# A minibinder for the dioxygenase ferredoxin HcaC, side chain by side chain

Our target was the dioxygenase ferredoxin protein (HcaC, bphF): MTRWVKVCKTDELNDGQLLSFDYDDKKIMVVKMQGKIFATDRTCTHEEADLSTGILTEQGVTCPLHLSVFNLENGNPENLPAEKPLETFNIKTNENEIYVEVP

Our starting design was an 80-residue minibinder: SYRESDLNPAERDLYQRIVATIRNQKARLRDMRAAGVPESEIERFRQYVRDFIRRMREAIAGDPKLRDLLEPHFRELERQ

Predicted complex (target, then binder):
């Protein structure tokens, strides 16, 4: 059973910005890039680096420890050493609020 | 020539994240060598670092301020 949980207002997340969002035992990262909003695991799948401290560009999010780039839309690593994708989460906006769907 | 104070907030955030990441890589290479990690493994990691630098140069190619400020950091890391 999943739930929609409020993250923030739309005007609280700017383009190029990352937000950390914790819900229960889930460590989630919410990102706005080129007008699109994404939600993924915040923990790098190669080693347990905090991706919210990584580098966000048009290419995706780069893990600050081992340099794998993760695609924000599907969570896939674009290069080694990471081989497993990040879990992704559905996002919706409703009346200027951003929600993430969590299990 | 640019200074860090010339960066807007978004540019400064990106600059700081790249510099912090570069510091992590320098520390990791130092630690691998101190621990006696085989050179072949160090070289594989250095390949990831070269790919990272290439991607960062491309990502900032349109920003003369970031290019100027970050290039010395990229060159220093490449020498590691």
């Amino acid at each position: 059973m999943t739930r929609w949980v409020k993250v923030c207002k739309t005007d609280e997340l700017n383009d190029g910005q990352l937000l950390s969002f914790d819900y229960d035992d889930k460590k989630i990262m919410v990102v706005k890039m080129q007008g699109k909003i994404f939600a993924t695991d915040r923990t790098c799948t190669h080693e347990e680096a905090d991706l919210s401290t990584g580098i966000l560009t048009e290419q995706g999010v780069t893990c600050p420890l081992h340099l794998s780039v993760f695609n924000l839309e599907n969570g896939n690593p674009e290069n080694l050493p990471a081989e497993k994708p990040l879990e992704t989460f559905n996002i919706k906006t409703n009346e200027n609020e951003i929600y993430v769907e969590v299990p | 020539s640019y200074r860090e104070s010339d960066l807007n907030p978004a540019e400064r955030d990106l600059y700081q994240r790249i510099v912090a990441t570069i510091r992590n890589q320098k520390a990791r290479l130092r630690d691998m060598r101190a621990a006696g990690v085989p050179e072949s493994e160090i070289e594989r990691f250095r390949q990831y670092v070269r790919d990272f630098i290439r991607r960062m140069r491309e990502a900032i190619a349109g920003d003369p301020k970031l290019r100027d400020l970050l290039e010395p950091h990229f060159r220093e890391l490449e020498r590691q």

Let's begin with the site. The target offered strand residues, including Ile55, Thr62, Leu67 and Val69, alongside loops carrying Pro64, Leu65, His66, Leu80 and Pro81. The binder laid its first and second helices across this surface.

Every structure and every change in binding here was predicted, not measured. Each round modified the best design so far, which I'll call the reference, and was compared with it.

## 1. p.Phe45His and p.Tyr48Met

In the binder's second helix, Phe45 grazed target Leu65, while Tyr48 rested on target Leu80 and Pro81. With p.Phe45His and p.Tyr48Met on the binder, predicted binding went up, and this variant became the reference.

His45 made no lasting contact, and Met48 kept only target Pro81. The contacts did not explain the gain, and neither substitution can take the credit alone.

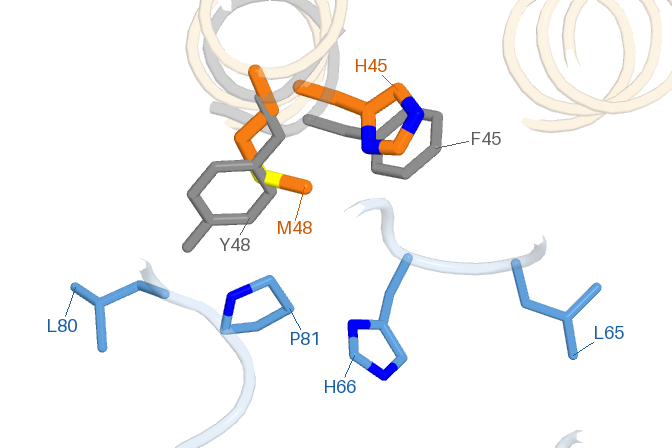
Here are p.Phe45His and p.Tyr48Met, old side chains gray and new ones orange, with target Leu65, His66, Leu80 and Pro81 in blue. Each close-up shows one of several predicted models, with close polar atoms joined by dashes; the text counts only contacts that most of the models share.

## 2. p.Arg3Ser and p.Gln25Gly

Binder Arg3 sat in a loop with no stable target partner. Gln25, in the first helix, hydrogen-bonded to the target's Leu65 backbone and leaned on its Leu67. The predicted effect of this pair on affinity was detrimental.

Neither new residue engaged the target, and binder Arg55 lost a backbone hydrogen bond with target Gln59. I suspect the glycine, which has no side chain and tends to destabilize helices, but it was not tested alone.

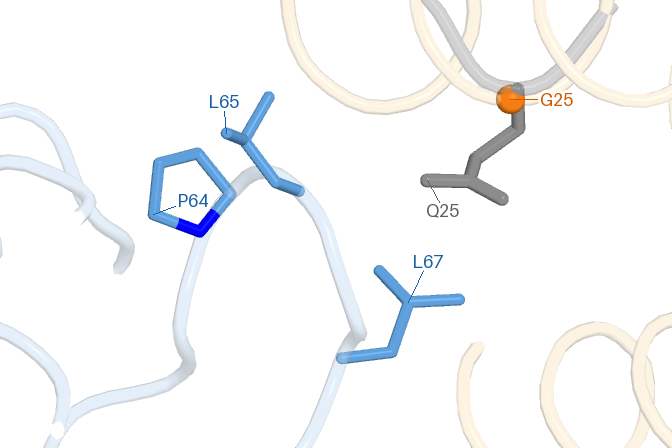
We see p.Gln25Gly beside target Pro64, Leu65 and Leu67.

## 3. p.Arg28Thr

Arg28, in the binder's first helix, formed a salt bridge with target Glu47 and a hydrogen bond to the target's Leu65 backbone. Here p.Arg28Thr greatly weakened predicted binding.

Thr28 had no steady partner. Threonine is short and uncharged, and probably could not reach these polar groups.

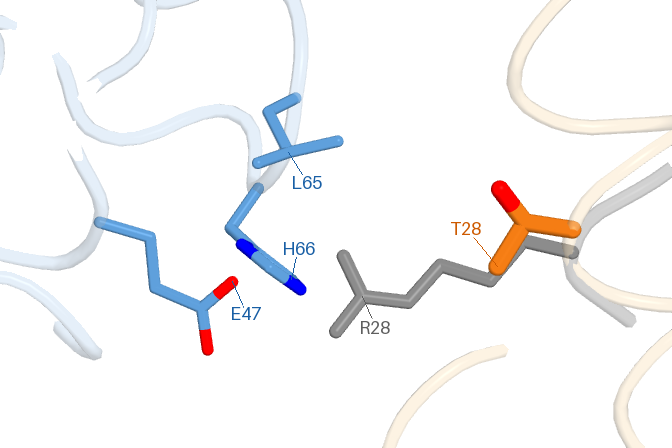
This is p.Arg28Thr with target Glu47, Leu65 and His66.

## 4. p.Leu14His and p.Ile18Phe

Earlier in that helix, binder Leu14 brushed target Ile55 and Leu56, and binder Ile18 lay against the same Ile55. With both substitutions on the binder, predicted binding fell below the reference.

His14 gained a hydrogen bond to the target's Leu56 backbone, and Phe18 still met Ile55. However, binder Arg55 lost hold of target Gln59 and Val69, so the pair may have disturbed the neighboring helix's fit.

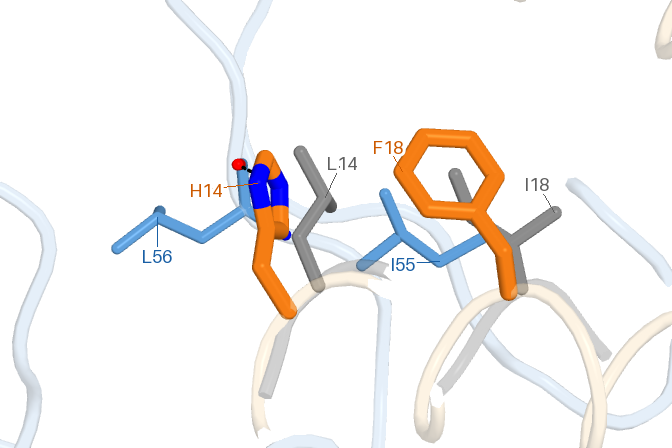
Target Ile55 and Leu56 appear with p.Leu14His and p.Ile18Phe.

## 5. p.Gln25Thr and p.Val49Ala

Binder Gln25 engaged the target's Leu65 backbone and Leu67, which binder Val49 skimmed from the second helix. The expected effect of shortening both was a loss of affinity.

Thr25 lost the hydrogen bond, and both new residues only grazed Leu67. Binder Thr21 also left target Pro64, although binder Met48 picked up target His66. Threonine probably lacked the reach of glutamine's amide, but the alanine may have contributed.

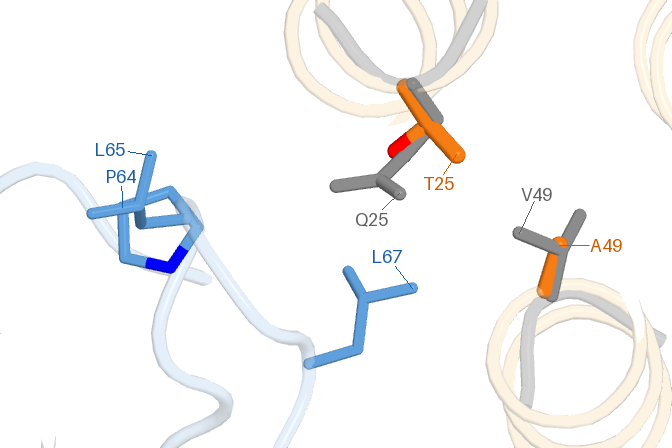
Here are p.Gln25Thr and p.Val49Ala near target Pro64, Leu65 and Leu67.

## 6. p.Arg28Lys and p.Met48Tyr

Binder Arg28 held the target's Glu47 and Leu65 backbone, while binder Met48 touched target Pro81. Together, p.Arg28Lys and p.Met48Tyr strengthened predicted binding, so the reference now carried Lys28, His45 and the original Tyr48.

Lysine preserved arginine's polar contacts, tyrosine covered target Leu80 as well as Pro81, and binder Val49 settled against target Leu67. Broader packing with the charge retained was a plausible reason, though the two contributions were not separated.

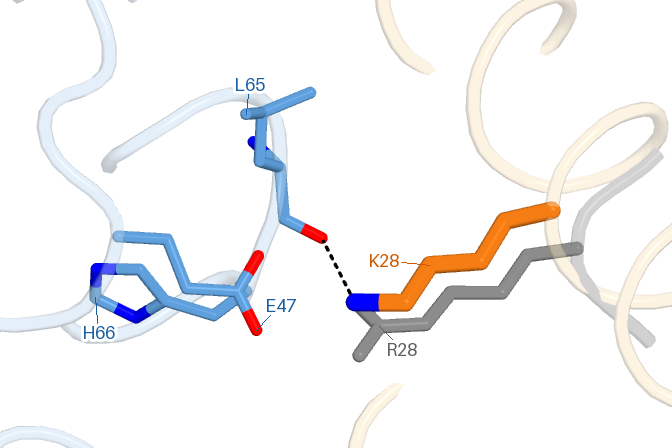
We see p.Arg28Lys with target Glu47, Leu65 and His66.

## 7. p.Arg17Ile and p.Thr21Ser

In the binder's first helix, Arg17 hydrogen-bonded to the backbone of target Ser52 and Gly54, and Thr21 nestled against target Ile55 and Pro64. With this pair on the binder, predicted binding dropped far below the reference.

The variant could not be placed reliably, so I can't describe its contacts. Isoleucine's side chain cannot donate hydrogen bonds, and serine lacks threonine's methyl group; either loss could have mattered.

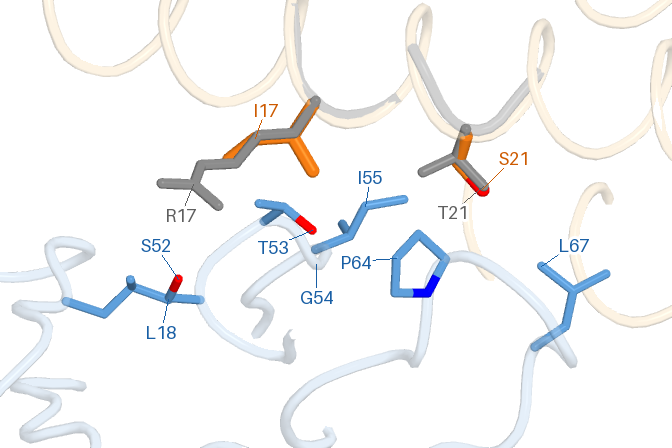
Overlaid on the earlier pose, p.Arg17Ile and p.Thr21Ser appear with target Ser52, Gly54, Ile55 and Pro64.

## 8. p.Gln25Asn and p.Val49Ala

Binder Gln25 now bonded to the backbone of target Pro64 and Leu65, and shared target Leu67 with binder Val49. The computed effect of these substitutions on affinity was unfavorable.

Asn25 kept Pro64 and Leu67 but missed Leu65, while Ala49 hardly reached Leu67. An amide one carbon too short, thinner packing, or both could account for the decline.

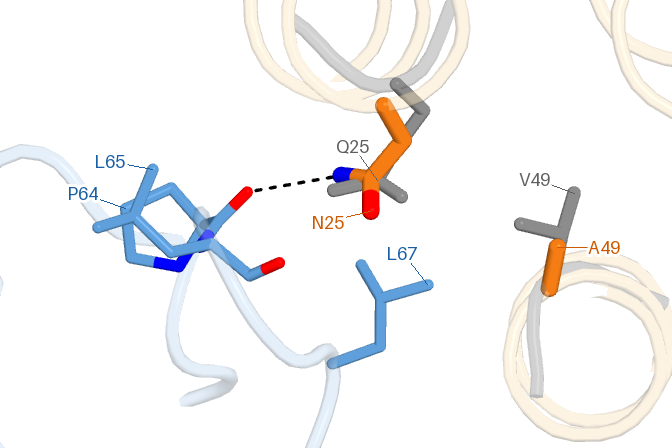
Target Pro64, Leu65 and Leu67 accompany p.Gln25Asn and p.Val49Ala.

## 9. p.Thr21Leu

Binder Thr21 sat against target Ile55 and Pro64. On its own, p.Thr21Leu weakened predicted binding.

Leucine kept those partners and added target Leu67, so touching more did not mean fitting better. My inference is that this spot had little room for a larger side chain.

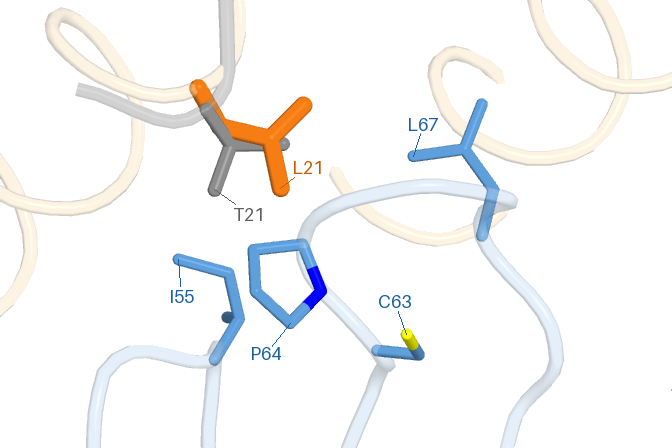
This is p.Thr21Leu among target Ile55, Cys63, Pro64 and Leu67.

## 10. p.Thr21Leu and p.Tyr48Trp

The same replacement of binder Thr21, beside target Ile55 and Pro64, came with a change to binder Tyr48, which covered target Leu80 and Pro81. Predicted binding went sharply down versus the reference.

Leu21 again added target Leu67, and Trp48 kept tyrosine's partners. Binder Lys28 traded its salt bridge with target Glu47 for a hydrogen bond to target His66. Since leucine alone cost less, the bulkier ring probably added to the penalty.

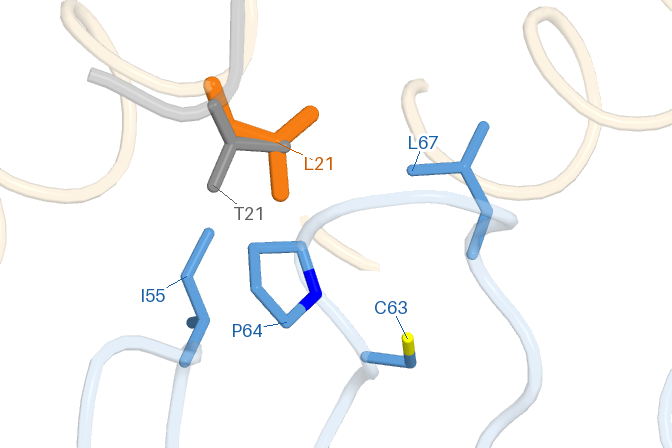
Here p.Thr21Leu is drawn with target Ile55, Cys63, Pro64 and Leu67.

## 11. p.Tyr48Phe and p.Phe52Leu

Binder Tyr48 lay on target Leu80 and Pro81, and Phe52, a helical turn along, spanned target Ile55, Thr62 and Leu67. The predicted effect of changing both was severely detrimental to affinity.

No trustworthy arrangement of the complex emerged. Leucine may have underfilled the space of the Phe52 ring, though I can't exclude a role for tyrosine's lost hydroxyl.

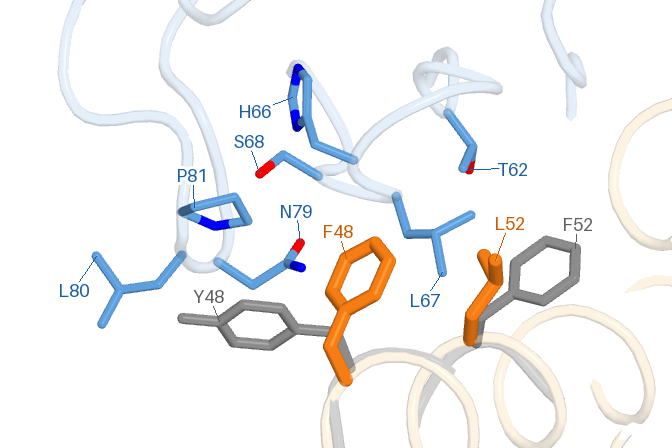
Laid onto the earlier pose, p.Tyr48Phe and p.Phe52Leu appear with target Thr62, Leu67, Leu80 and Pro81.

## 12. p.Phe52Asn and p.Met56Glu

Binder Phe52 covered target Ile55, Thr62 and Leu67, and Met56, on the same helix, joined it at Ile55. These substitutions greatly weakened modelled binding.

Asn52 retained only Leu67, while Glu56 stayed against Ile55. Burying polar or charged groups against hydrocarbon costs them their water, which likely compounded the loss of the ring.

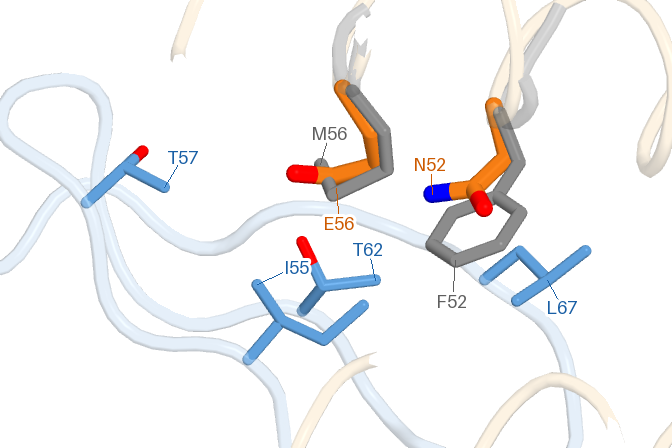
We see p.Phe52Asn and p.Met56Glu with target Ile55, Thr57, Thr62 and Leu67.

## 13. p.Ile18Met and p.Arg55Met

Binder Ile18 touched target Ile55. Binder Arg55, in the second helix, bonded to the target's Leu67 backbone and lay along its Val69. With both methionines on the binder, predicted binding was about flat, and the reference stayed.

Met18 kept Ile55, while Met55 met target Val69 and Asn79 and made a backbone hydrogen bond with target Gln59. Binder Lys28 lost its bonds to target Glu47 and Leu65. Perhaps gains and losses cancelled.

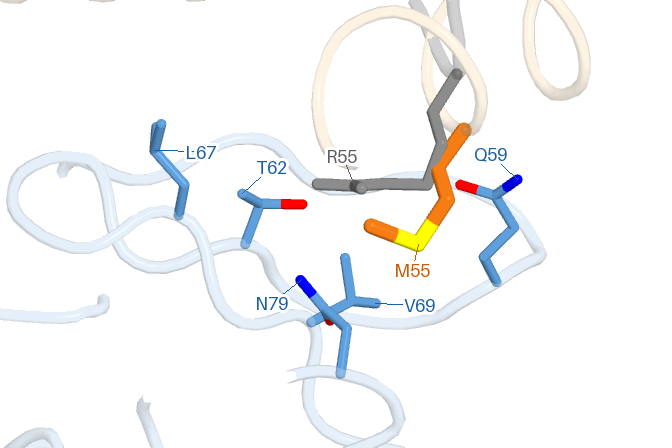
This is p.Arg55Met near target Gln59, Leu67, Val69 and Asn79.

## 14. p.Lys28Val

Binder Lys28 paired with target Glu47 and bonded to the target's Leu65 backbone. The expected effect of p.Lys28Val on affinity was strongly detrimental.

Valine merely brushed Leu65. As with threonine earlier, a short, branched side chain seemed unable to replace a long, charged one.

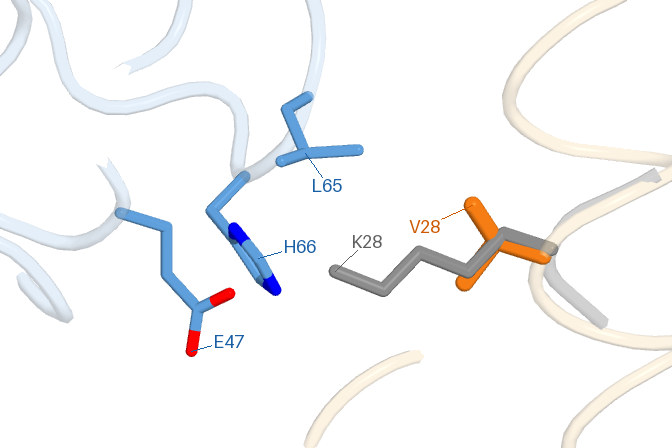
Target Glu47, Leu65 and His66 appear with p.Lys28Val.

## 15. p.Phe52Leu and p.Arg55His

Binder Phe52 rested on target Ile55, Thr62 and Leu67, while binder Arg55 reached the target's Val69 and Leu67 backbone. This pair weakened predicted binding by a wide margin.

The binder's position became too uncertain to read contacts from. Every variant lacking Phe52 had fared badly, which pointed toward that ring, although it was never changed alone.

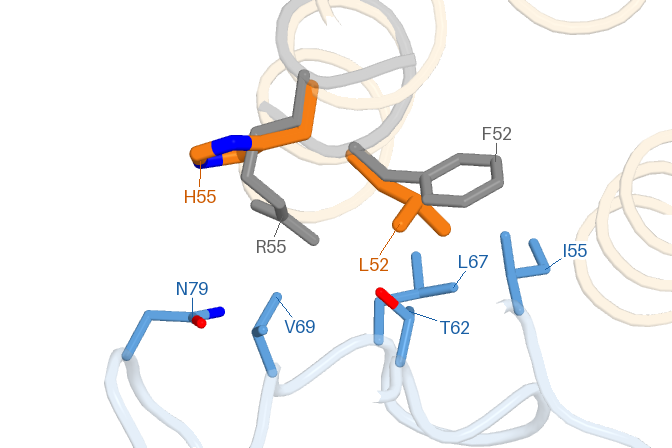
Superimposed on the earlier pose, p.Phe52Leu and p.Arg55His appear with target Ile55, Thr62, Leu67 and Val69.

## 16. p.Ile18Lys and p.Tyr48Thr

Binder Ile18 met target Ile55, and binder Tyr48 met target Leu80 and Pro81. With lysine and threonine in their places, predicted binding was far down versus the reference.

Again, there was no dependable placement. A charge beside hydrophobic Ile55 could have been responsible, as could shrinking the side chain that covered the target's loop.

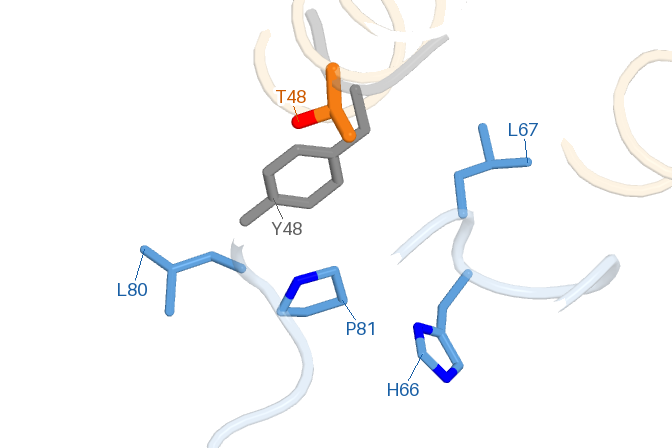
Set onto the earlier pose, p.Tyr48Thr appears with target His66, Leu67, Leu80 and Pro81.

## 17. p.Thr21Ala and p.Lys28Tyr

Binder Thr21 contacted target Ile55 and Pro64, and binder Lys28 held the target's Glu47 and Leu65 backbone. The modelled effect of this pair on affinity was detrimental.

Ala21 only skimmed Ile55. Tyr28 gave up lysine's partners but pressed against and hydrogen-bonded to target His66, which binder His45 also reached. These contacts may explain why the decline was milder than with valine at position 28.

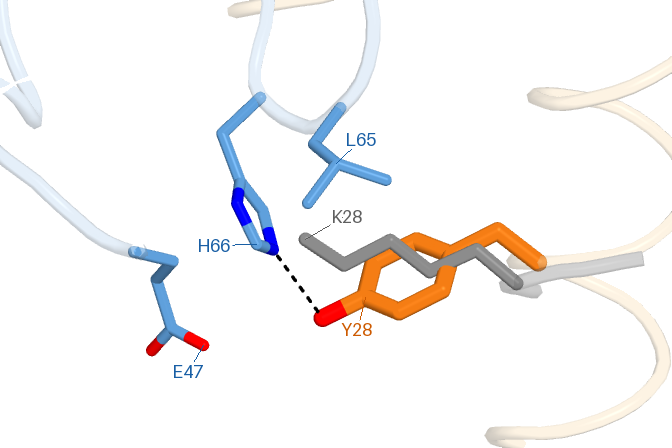
Here is p.Lys28Tyr beside target Glu47, Leu65 and His66.

## 18. p.Asn24Ile

Asn24, in the binder's first helix, made only glancing contact with target Pro64. The substitution p.Asn24Ile strengthened predicted binding and was carried into the reference.

Ile24 sat against the proline ring. A hydrophobic side chain probably suited that nonpolar surface better than an amide did, and here the gain belonged to a single substitution.

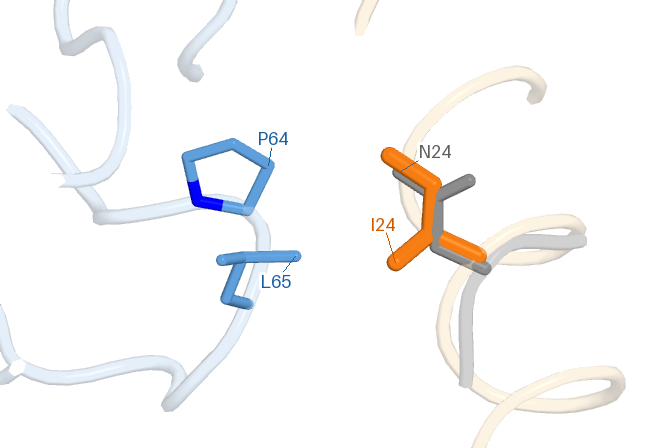
We see p.Asn24Ile with target Pro64 and Leu65.

## 19. p.Asp13Tyr and p.Ala59Tyr

Binder Asp13, in the first helix, grazed target Gly16, and binder Ala59, in the second, grazed target Thr57. With both tyrosines on the binder, predicted binding stayed roughly level, and neither was kept.

Tyr13 lay on target Leu56 and bonded to its backbone. Tyr59 covered target Thr57 and Glu58, hydrogen-bonding to the latter. Meanwhile, binder Arg17 shifted from target Ser52 to Thr53 and Ile55, and binder Thr21 and Arg55 lost target Pro64 and Val69, respectively. Those losses may have offset the new contacts.

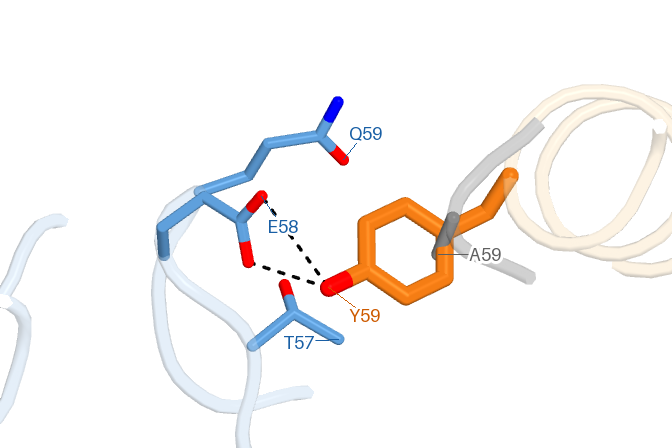
This is p.Ala59Tyr with target Thr57, Glu58 and Gln59.

## What this target wants from a binder

The best design came from round 18: SYRESDLNPAERDLYQRIVATIRIQKAKLRDMRAAGVPESEIERHRQYVRDFIRRMREAIAGDPKLRDLLEPHFRELERQ

It differed from the start by p.Asn24Ile, p.Arg28Lys and p.Phe45His. Its predicted binding was far better, and its interface was modelled with confidence.

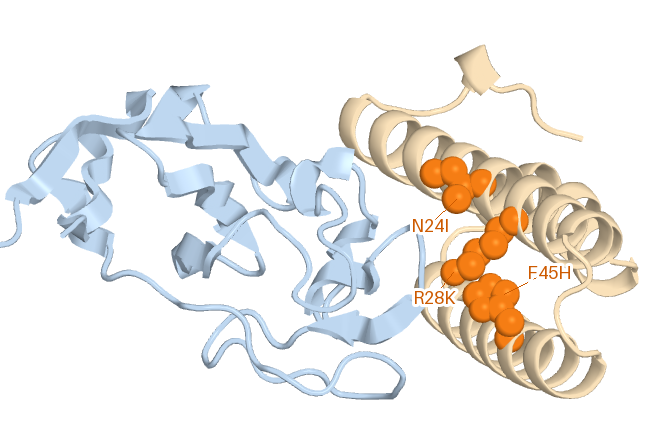
The whole final complex shows the target in pale blue, the binder in pale orange, and side chains that differ from the start as orange spheres.

So what did the predictions favor? First, they favored nonpolar cover for target Ile55, Pro64 and Leu67. The binder supplied this with an aromatic Phe52, a compact Thr21, and hydrophobic side chains at 18, 24, 49 and 56. Binder Tyr48 extended the cover to target Leu80 and Pro81, although methionine there also appeared in an improved design.

Second, they favored long hydrogen-bond donors reaching the target's backbone: arginine at binder position 17, glutamine at 25, and lysine or arginine at 28. In the final model, Lys28 bonded to target Leu65 and His66 without the Glu47 salt bridge, so polar reach may have mattered more than that particular pairing. Methionines at binder positions 18 and 55 were tolerated together.

The clearest things to avoid, judging from single substitutions, were short, branched residues at binder position 28 and leucine at 21. Paired substitutions argued, less directly, against shortening Gln25, replacing Phe52, putting tryptophan at 48, or setting charges at 18 or 56 against target Ile55. Throughout, the predictions favored side chains of suitable length and chemistry over simply adding contacts.